The target is a DUF6916 domain-containing protein from an unclassified Leifsonia, and the chain used here may be just one domain of it.

Target sequence: MSLTAYERWSAANGADLEAVDGAGTRYRIHLASISDQQTDGAWTTFSVEFRAGTDFPAEQNSYDIVGAGIAEPVFVVPLARDAEGLRLEAVFTQDKEQA

The site lies mostly on beta strands, where exposed hydrophobic side chains sit among polar and charged ones. The binder is a nanobody.

Starting sequence: QVQLVESGGGLVQAGASLRLSCAASGSSGSFYVLLSGWYRQAPGKQRELVAAINAFNGRKNYADSVKGRFTISRDRAKNMVYLQMNSLKPEDTAVYYCNFYFYLYRGSTSSWGQGTQVTVSS

This is the structural model for those sequences.
């Protein structure tokens, strides 16, 4: 029995992680929150929010995210910048049977 | 293949309103929208986020420069996203791009529209 994506990301909540872009540039990010799972038709979905520093790119991109039991490619969408840095969002979806 | 078509841009005077629309279309029944957003790019500047909306919880995010003036919304049944732009200022002049981030059977991906010009004269 392997962990679901929701279980893996829940276990990493609050951790510092590393995001690595396609050129090999490494960025420190912080996993600040994870949403509840929601079911919409055949899909179960959740979101995570990261915080990043001023050096993190403001463009959407895929990163290999590693640390705290995470090692997978993640599409990251930058949101607004605030006093704590750049807010980032990733949305995960999976078959309802696996949730 | 998901195609995005923006509409609603134009030339307006400062203080006017515009409503941008973006329609997503593609292979029937094959894609599942996760996030939608509007970005803009003025000449000589980097593309910037204007507004984003989470498809599931409806959470909205806005750039500080547009808070209180712009509203993002969506119609999930029609795969549409909208940007209501009120109290337009000359600094809002830009090409506006819609963006859908969505799930396909082989993973998640993002698609961009070709852009619609918004020009605000003083």
């Amino acid at each position: 029995m392997s962990l679901t994506a929701y279980e893996r990301w829940s276990a990493a909540n609050g951790a510092d992680l590393e995001a690595v872009d396609g050129a090999g540039t490494r960025y420190r990010i912080h996993l600040a929150s994870i949403s509840d799972q929601q079911t919409d038709g055949a899909w179960t979905t959740f979101s995570v929010e990261f915080r990043a520093g001023t050096d993190f790119p403001a463009e959407q991109n895929s990163y290999d995210i590693v640390g705290a039991g995470i090692a997978e490619p993640v599409f990251v969408v930058p949101l607004a910048r605030d006093a704590e840095g750049l807010r980032l969002e990733a949305v995960f979806t999976q078959d309802k049977e696996q949730a | 293949q998901v195609q995005l078509v923006e509409s609603g841009g134009g030339l307006v005077q400062a203080g006017a309103s515009l409503r941008l629309s973006c329609a997503a279309s593609g292979s029937s029944g094959s894609f599942y929208v996760l996030l939608s957003g509007w970005y803009r790019q003025a000449p000589g500047k980097q593309r910037e986020l204007v507004a984003a909306i989470n498809a599931f919880n409806g959470r909205k995010n806005y750039a500080d420069s547009v808070k209180g003036r712009f509203t993002i919304s969506r119609d999930r049944a029609k795969n549409m996203v909208y940007l209501q732009m009120n109290s337009l200022k000359p600094e809002d002049t830009a090409v506006y791009y819609c963006n859908f981030y969505f799930y396909l059977y082989r993973g998640s991906t993002s698609s961009w529209g070709q852009g619609t010009q918004v020009t605000v004269s003083s």

All structures and binding outcomes here are computed, and none has been checked by experiment. Numbering runs sequentially along each chain and follows no antibody scheme. Each round mutates the incumbent, the best design so far, and is compared with it.

The first round puts glutamate in place of Asn54, in the binder's CDR2. One would expect this variant to bind far more weakly than the starting design. Asn54 hydrogen-bonds to target Ser47 and Glu89, whereas the variant has no reliable bound model. A likely reason is that a longer, negatively charged side chain replaces a neutral donor beside the target's own carboxylate.

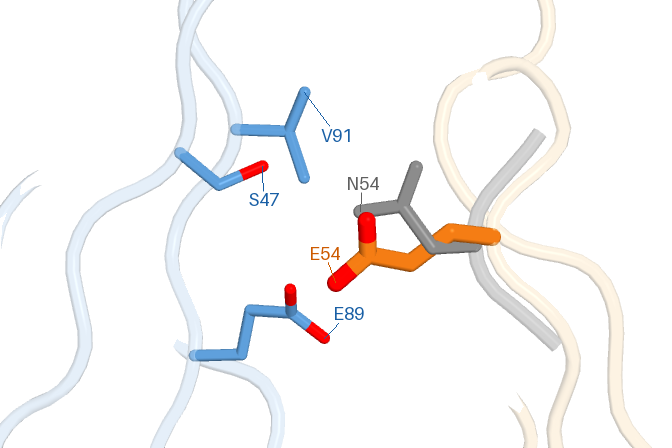
Glutamate in place of Asn54, laid onto the earlier pose, with the old side chain gray, the new one orange, and target Ser47, Glu89 and Val91 blue. Only one of the repeated predictions is pictured each time, with dashes for its possible hydrogen bonds; only those that persist from model to model count as bonds in the text.

Next comes lysine in place of Tyr103, in CDR3. Computed for this mutation: tighter binding to the target. Tyrosine rests against target Trp43 and Thr93, while lysine keeps only Trp43. An aromatic face can suit lysine's long chain and positive charge, though the contacts alone do not explain the gain. Lys103 joins the incumbent.

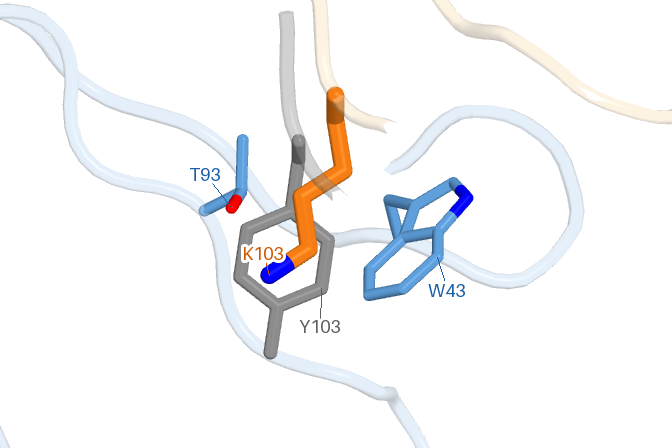
Lysine in place of Tyr103, with target Trp43 and Thr93.

A paired round in CDR2 tries tyrosine in place of Phe56 and aspartate in place of Asn57. The takeaway is that predicted binding deteriorates sharply. Phe56 lies against target Asp40 and Thr45, and Asn57 grazes target Ser35, Gln38 and Ser47. The variant cannot be placed with confidence, and this round cannot separate the added hydroxyl from the added charge.

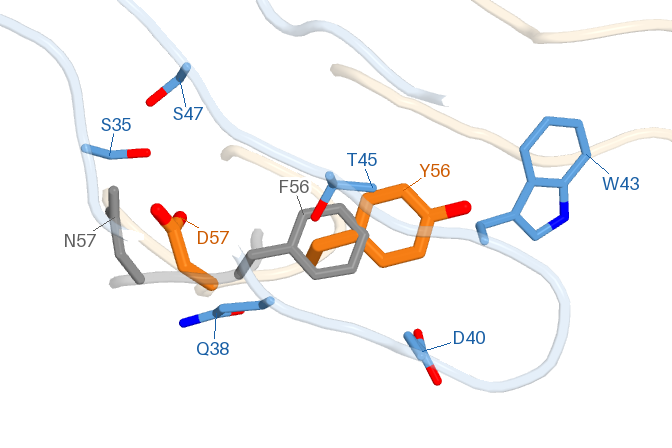
Tyrosine in place of Phe56 and aspartate in place of Asn57, near target Gln38, Asp40, Thr45 and Ser47.

Phenylalanine in place of Leu35, in CDR1, is predicted to render the binder far less potent at binding. Leucine fits against target Val77, Glu89 and Val91, and no convincing complex emerges with phenylalanine. The rigid ring may be too bulky for that space, despite being hydrophobic.

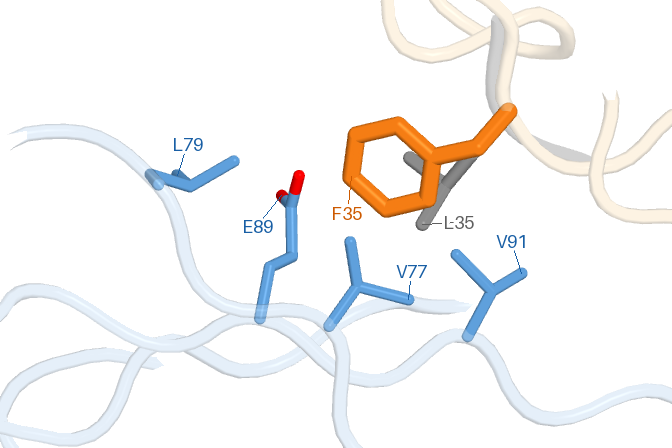
Phenylalanine in place of Leu35, with target Val77, Leu79, Glu89 and Val91.

With asparagine in place of Lys103 in CDR3, one would expect weaker binding than the incumbent's. Asparagine gives up target Trp43 for a hydrogen bond to target Thr93, and binder Phe56 loses touch with target Asp40. The new bond apparently does not repay the lost packing, and Lys103 stays.

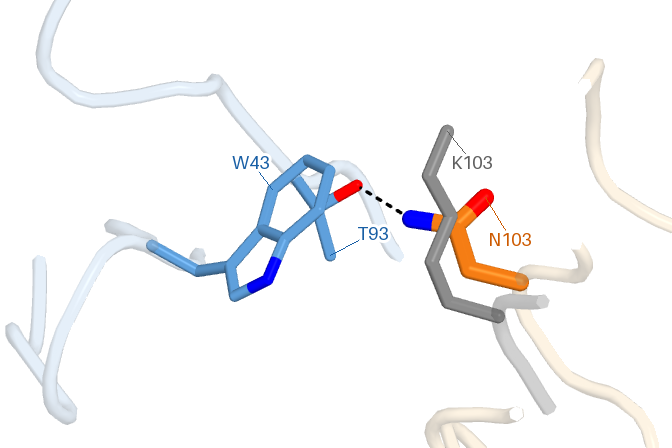
Asparagine in place of Lys103, beside target Trp43 and Thr93.

Computed for asparagine in place of Leu35 in CDR1: much weaker binding. Leucine's contacts with target Val77, Glu89 and Val91 give way to an uncertain binding mode. Asparagine is close to leucine in size, so the trouble is plausibly a polar amide facing valine side chains that offer it no hydrogen bonds.

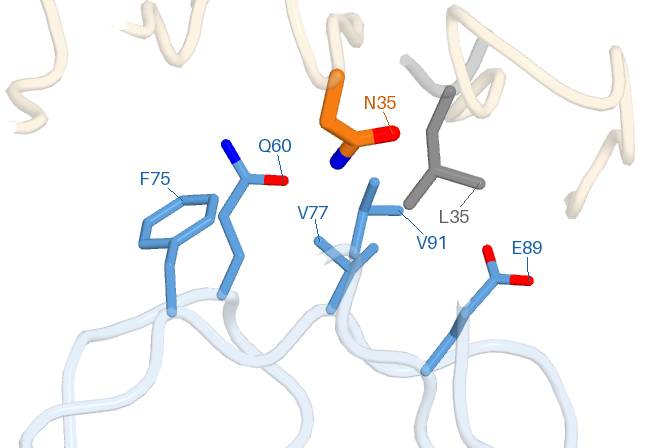
Asparagine in place of Leu35, near target Val77, Glu89 and Val91.

The takeaway for isoleucine in place of Tyr101, in CDR3, is that predicted binding improves. Tyrosine leans on target Phe75, while isoleucine reaches both Phe75 and Val77. Elsewhere, binder Phe56 picks up target Val91 and binder Leu34 leaves target Thr93. A compact, branched hydrocarbon seems to fit this nonpolar patch better. The incumbent now carries Ile101 and Lys103.

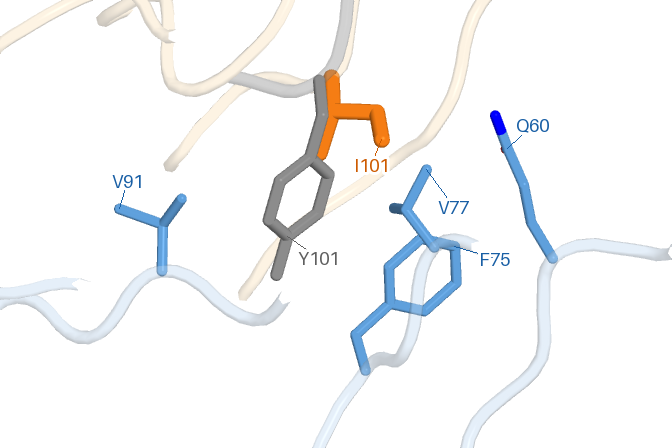
Isoleucine in place of Tyr101, with target Gln60, Phe75, Val77 and Val91.

Arginine in place of Leu35 is expected to leave the binder far less potent at binding. In the incumbent, this CDR1 leucine sits on target Val77, but the variant yields no trustworthy placement. Burying a long, charged side chain against a nonpolar surface is probably too costly, even with target Glu89 nearby.

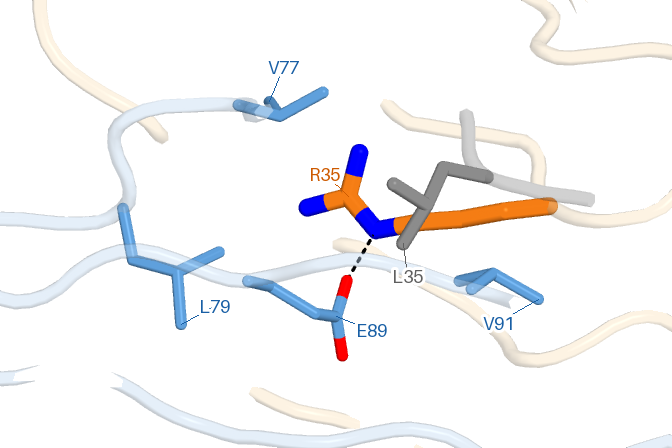
Arginine in place of Leu35, among target Val77, Leu79, Glu89 and Val91.

The next round combines isoleucine in place of Tyr32, in CDR1, with valine in place of Asn61, in CDR2. One would expect the variant to bind about as tightly as the incumbent. Tyr32 hydrogen-bonds to the backbone and side chain of target Asp40 and lies against Asp40, Trp43 and Thr93; isoleucine retains only Trp43. Valine, like asparagine, touches target Leu79. Binder Lys103 gains hydrogen bonds to target Thr93, while binder Arg59 nears the like-charged target Arg87. Gains and losses may cancel, and neither mutation is kept.

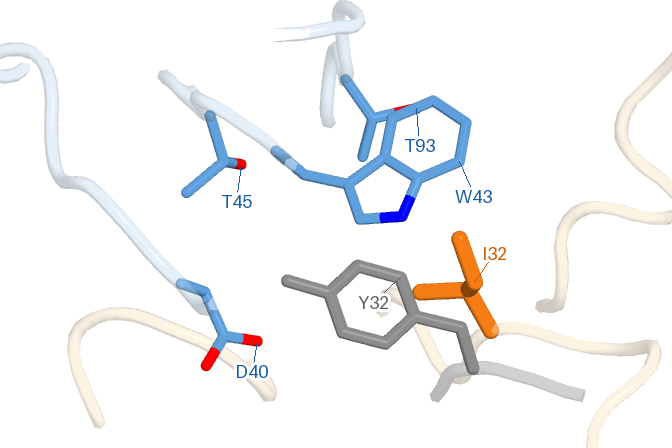
Isoleucine in place of Tyr32, with target Asp40, Trp43, Thr45 and Thr93.

Computed for aspartate in place of Asn57 on its own: far weaker binding. This CDR2 asparagine only brushes target Ser35, Gln38 and Ser47, yet the variant has no dependable bound structure. Such light contacts do not explain the drop, though a negative charge may be unwelcome on a face bearing target Asp40 and Glu89. Aspartate could thus account for the earlier paired result, leaving tyrosine at binder position 56 unjudged.

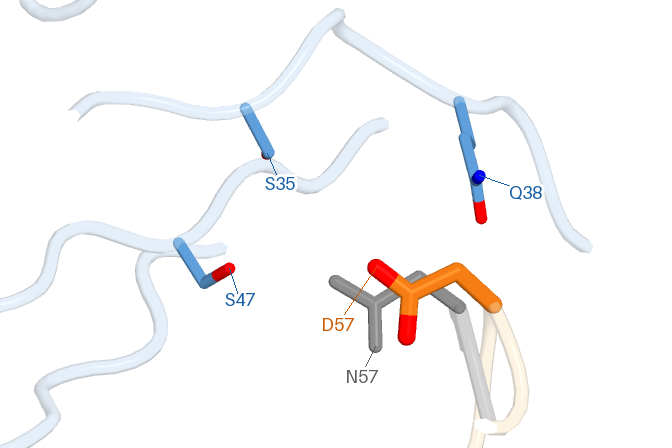
Aspartate in place of Asn57, with target Ser35, Gln38 and Ser47.

For methionine in place of Asn61 in CDR2, the takeaway is that modelled binding deteriorates. Both side chains contact target Leu79. However, binder Phe56 gains contacts with target Gln38, Phe46 and Ser47, and binder Asn54 loses its hydrogen bond to that serine. The longer side chain may nudge the loop into a less favorable position.

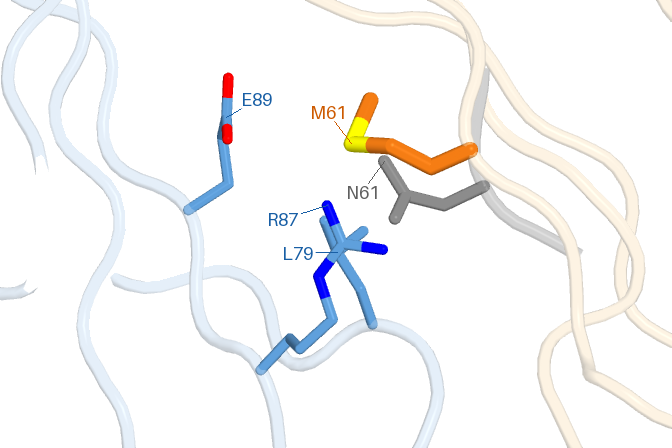
Methionine in place of Asn61, beside target Leu79, Arg87 and Glu89.

Histidine in place of Tyr32 in CDR1, together with leucine in place of Phe56 in CDR2, is predicted to make the binder less potent at binding. Histidine still meets target Asp40 and Trp43, but loses the hydrogen bonds and the Thr93 contact. Leucine keeps target Thr45 and loses Val91. Either mutation could be responsible.

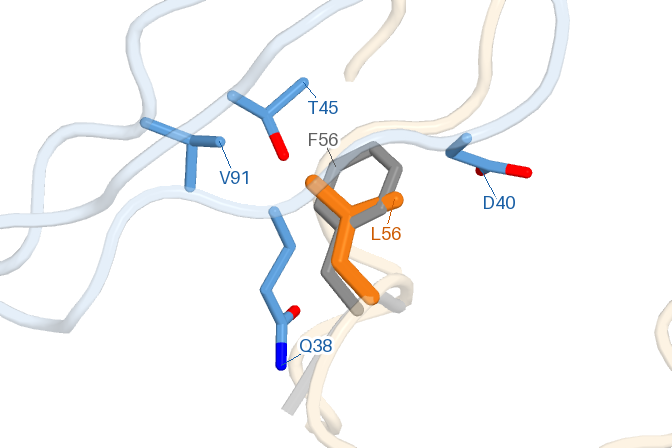
Leucine in place of Phe56, with target Gln38, Asp40, Thr45 and Val91.

With serine in place of Asn54 and tyrosine in place of Asn61, both in CDR2, one would expect far weaker binding than the incumbent's. Asn54 bonds to target Ser47 and Glu89, and Asn61 rests on target Leu79, but the variant settles into no clear binding position. Serine may be too short to make those bonds, or tyrosine too bulky; the pairing cannot say which.

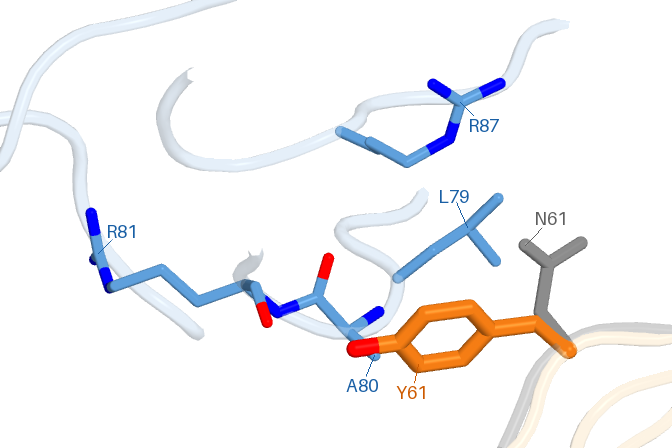
Tyrosine in place of Asn61, laid onto the earlier pose, with target Leu79, Ala80, Arg81 and Arg87.

Another pairing puts isoleucine in place of Leu35 in CDR1 and tyrosine in place of Lys103 in CDR3. Computed for the two together: weaker binding. On the target, isoleucine adds Glu89 and Val91 to the Val77 contact, and tyrosine adds Thr93 to Trp43. Binder Arg59 also approaches target Arg87, a possible repulsion. Undoing the earlier lysine gain may explain the loss, but neither mutation's effect is isolated here.

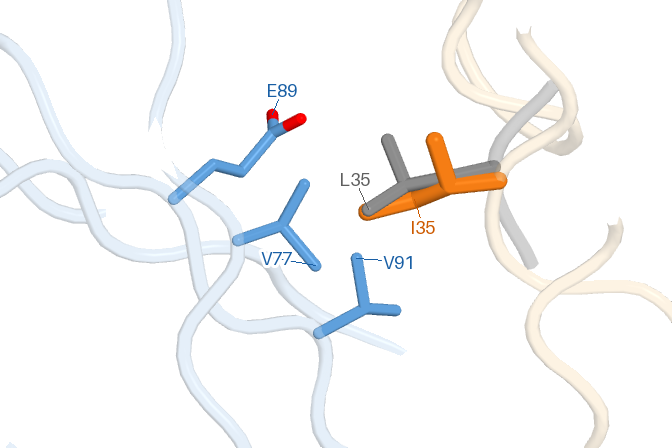
Isoleucine in place of Leu35, with target Val77, Glu89 and Val91.

The takeaway for serine in place of Asn57, in CDR2, is that predicted binding holds roughly steady. Asparagine skims target Ser35, Gln38 and Ser47, while serine makes no lasting contact. Those light touches seem dispensable, which suggests that aspartate's problem here is its charge. The incumbent keeps Asn57.

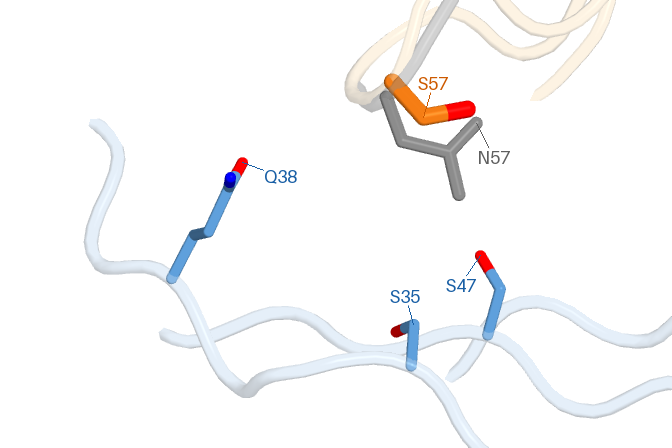
Serine in place of Asn57, with target Ser35, Gln38 and Ser47.

Methionine in place of Ile101, in CDR3, is predicted to render the binder less potent at binding. Isoleucine covers target Phe75 and Val77; methionine keeps Phe75 but trades Val77 for Val91. Binder Leu34 also gains target Thr93, and binder Ser110 gains target Phe75. Despite these additions, the flexible chain may fill the patch less snugly than the branched one, and Ile101 stays.

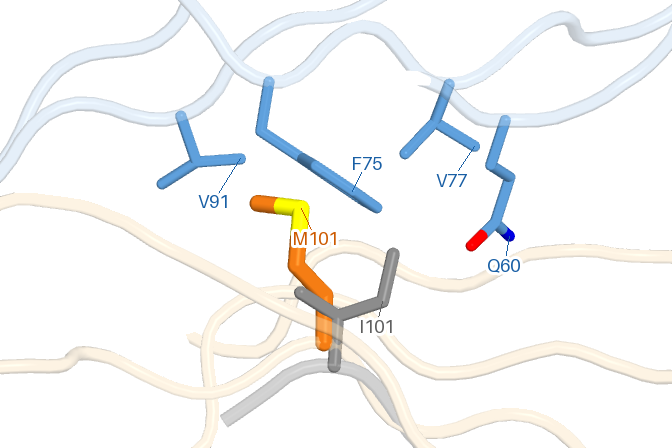
Methionine in place of Ile101, with target Gln60, Phe75, Val77 and Val91.

Asparagine in place of Tyr32, in CDR1, comes with arginine in place of Gly107, in CDR3. One would expect this variant to bind more tightly than the incumbent. Tyrosine's hydrogen bonds to target Asp40 and its packing against Asp40, Trp43 and Thr93 shrink to a faint touch on Thr93. Neither glycine nor arginine contacts the target steadily. Meanwhile, binder Lys103 leaves target Trp43 and hydrogen-bonds to the backbone and side chain of target Thr93. Those bonds may help, but they also appear without a net gain in the round with isoleucine at binder position 32, so the contacts do not fully explain the result. Neither mutation can be credited alone, and both are kept.

This incumbent is the best design overall. It carries Asn32, Ile101, Lys103 and Arg107, has a confidently modelled interface, and is predicted to bind far better than the starting design.

Final sequence: QVQLVESGGGLVQAGASLRLSCAASGSSGSFNVLLSGWYRQAPGKQRELVAAINAFNGRKNYADSVKGRFTISRDRAKNMVYLQMNSLKPEDTAVYYCNFIFKLYRRSTSSWGQGTQVTVSS

Wait-free summary of the mutated positions aside, the predictions favor a nonpolar center with polar contacts around it.

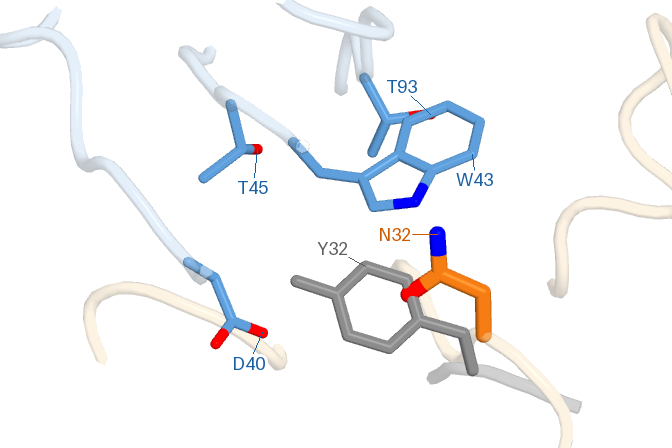
Asparagine in place of Tyr32, with target Asp40, Trp43, Thr45 and Thr93.



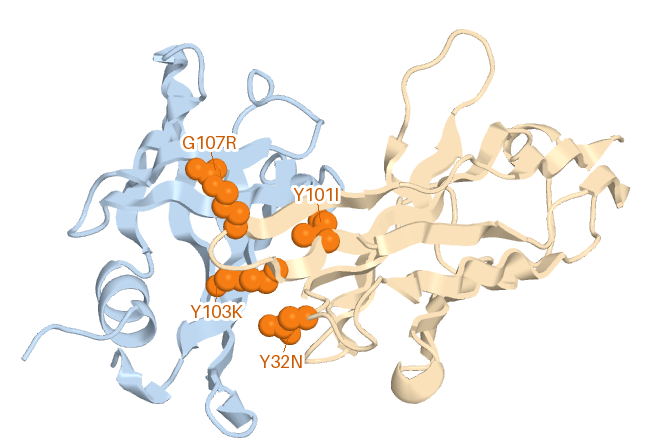
The whole final complex, with the target pale blue, the binder pale orange and the side chains that differ from the start as orange spheres.

Against target Phe75, Val77 and Val91, they favor branched hydrocarbons: leucine at binder position 35 and isoleucine at 101. Binder Leu34 and Phe56 add packing on target Val91, and binder Leu49 on target Leu79. They favor asparagine at binder position 54, bonded to target Ser47 and Glu89, a compact side chain at 61 beside target Leu79, and lysine at 103, within reach of target Trp43 or Thr93. Binder Tyr39, Asn99 and Ser110 hydrogen-bond to target Gln60, though no round varies them, and binder position 32 does not appear to need a ring. The predictions argue against acidic residues at binder positions 54 and 57, aromatic, polar or charged side chains at 35, and methionine at 61 or 101.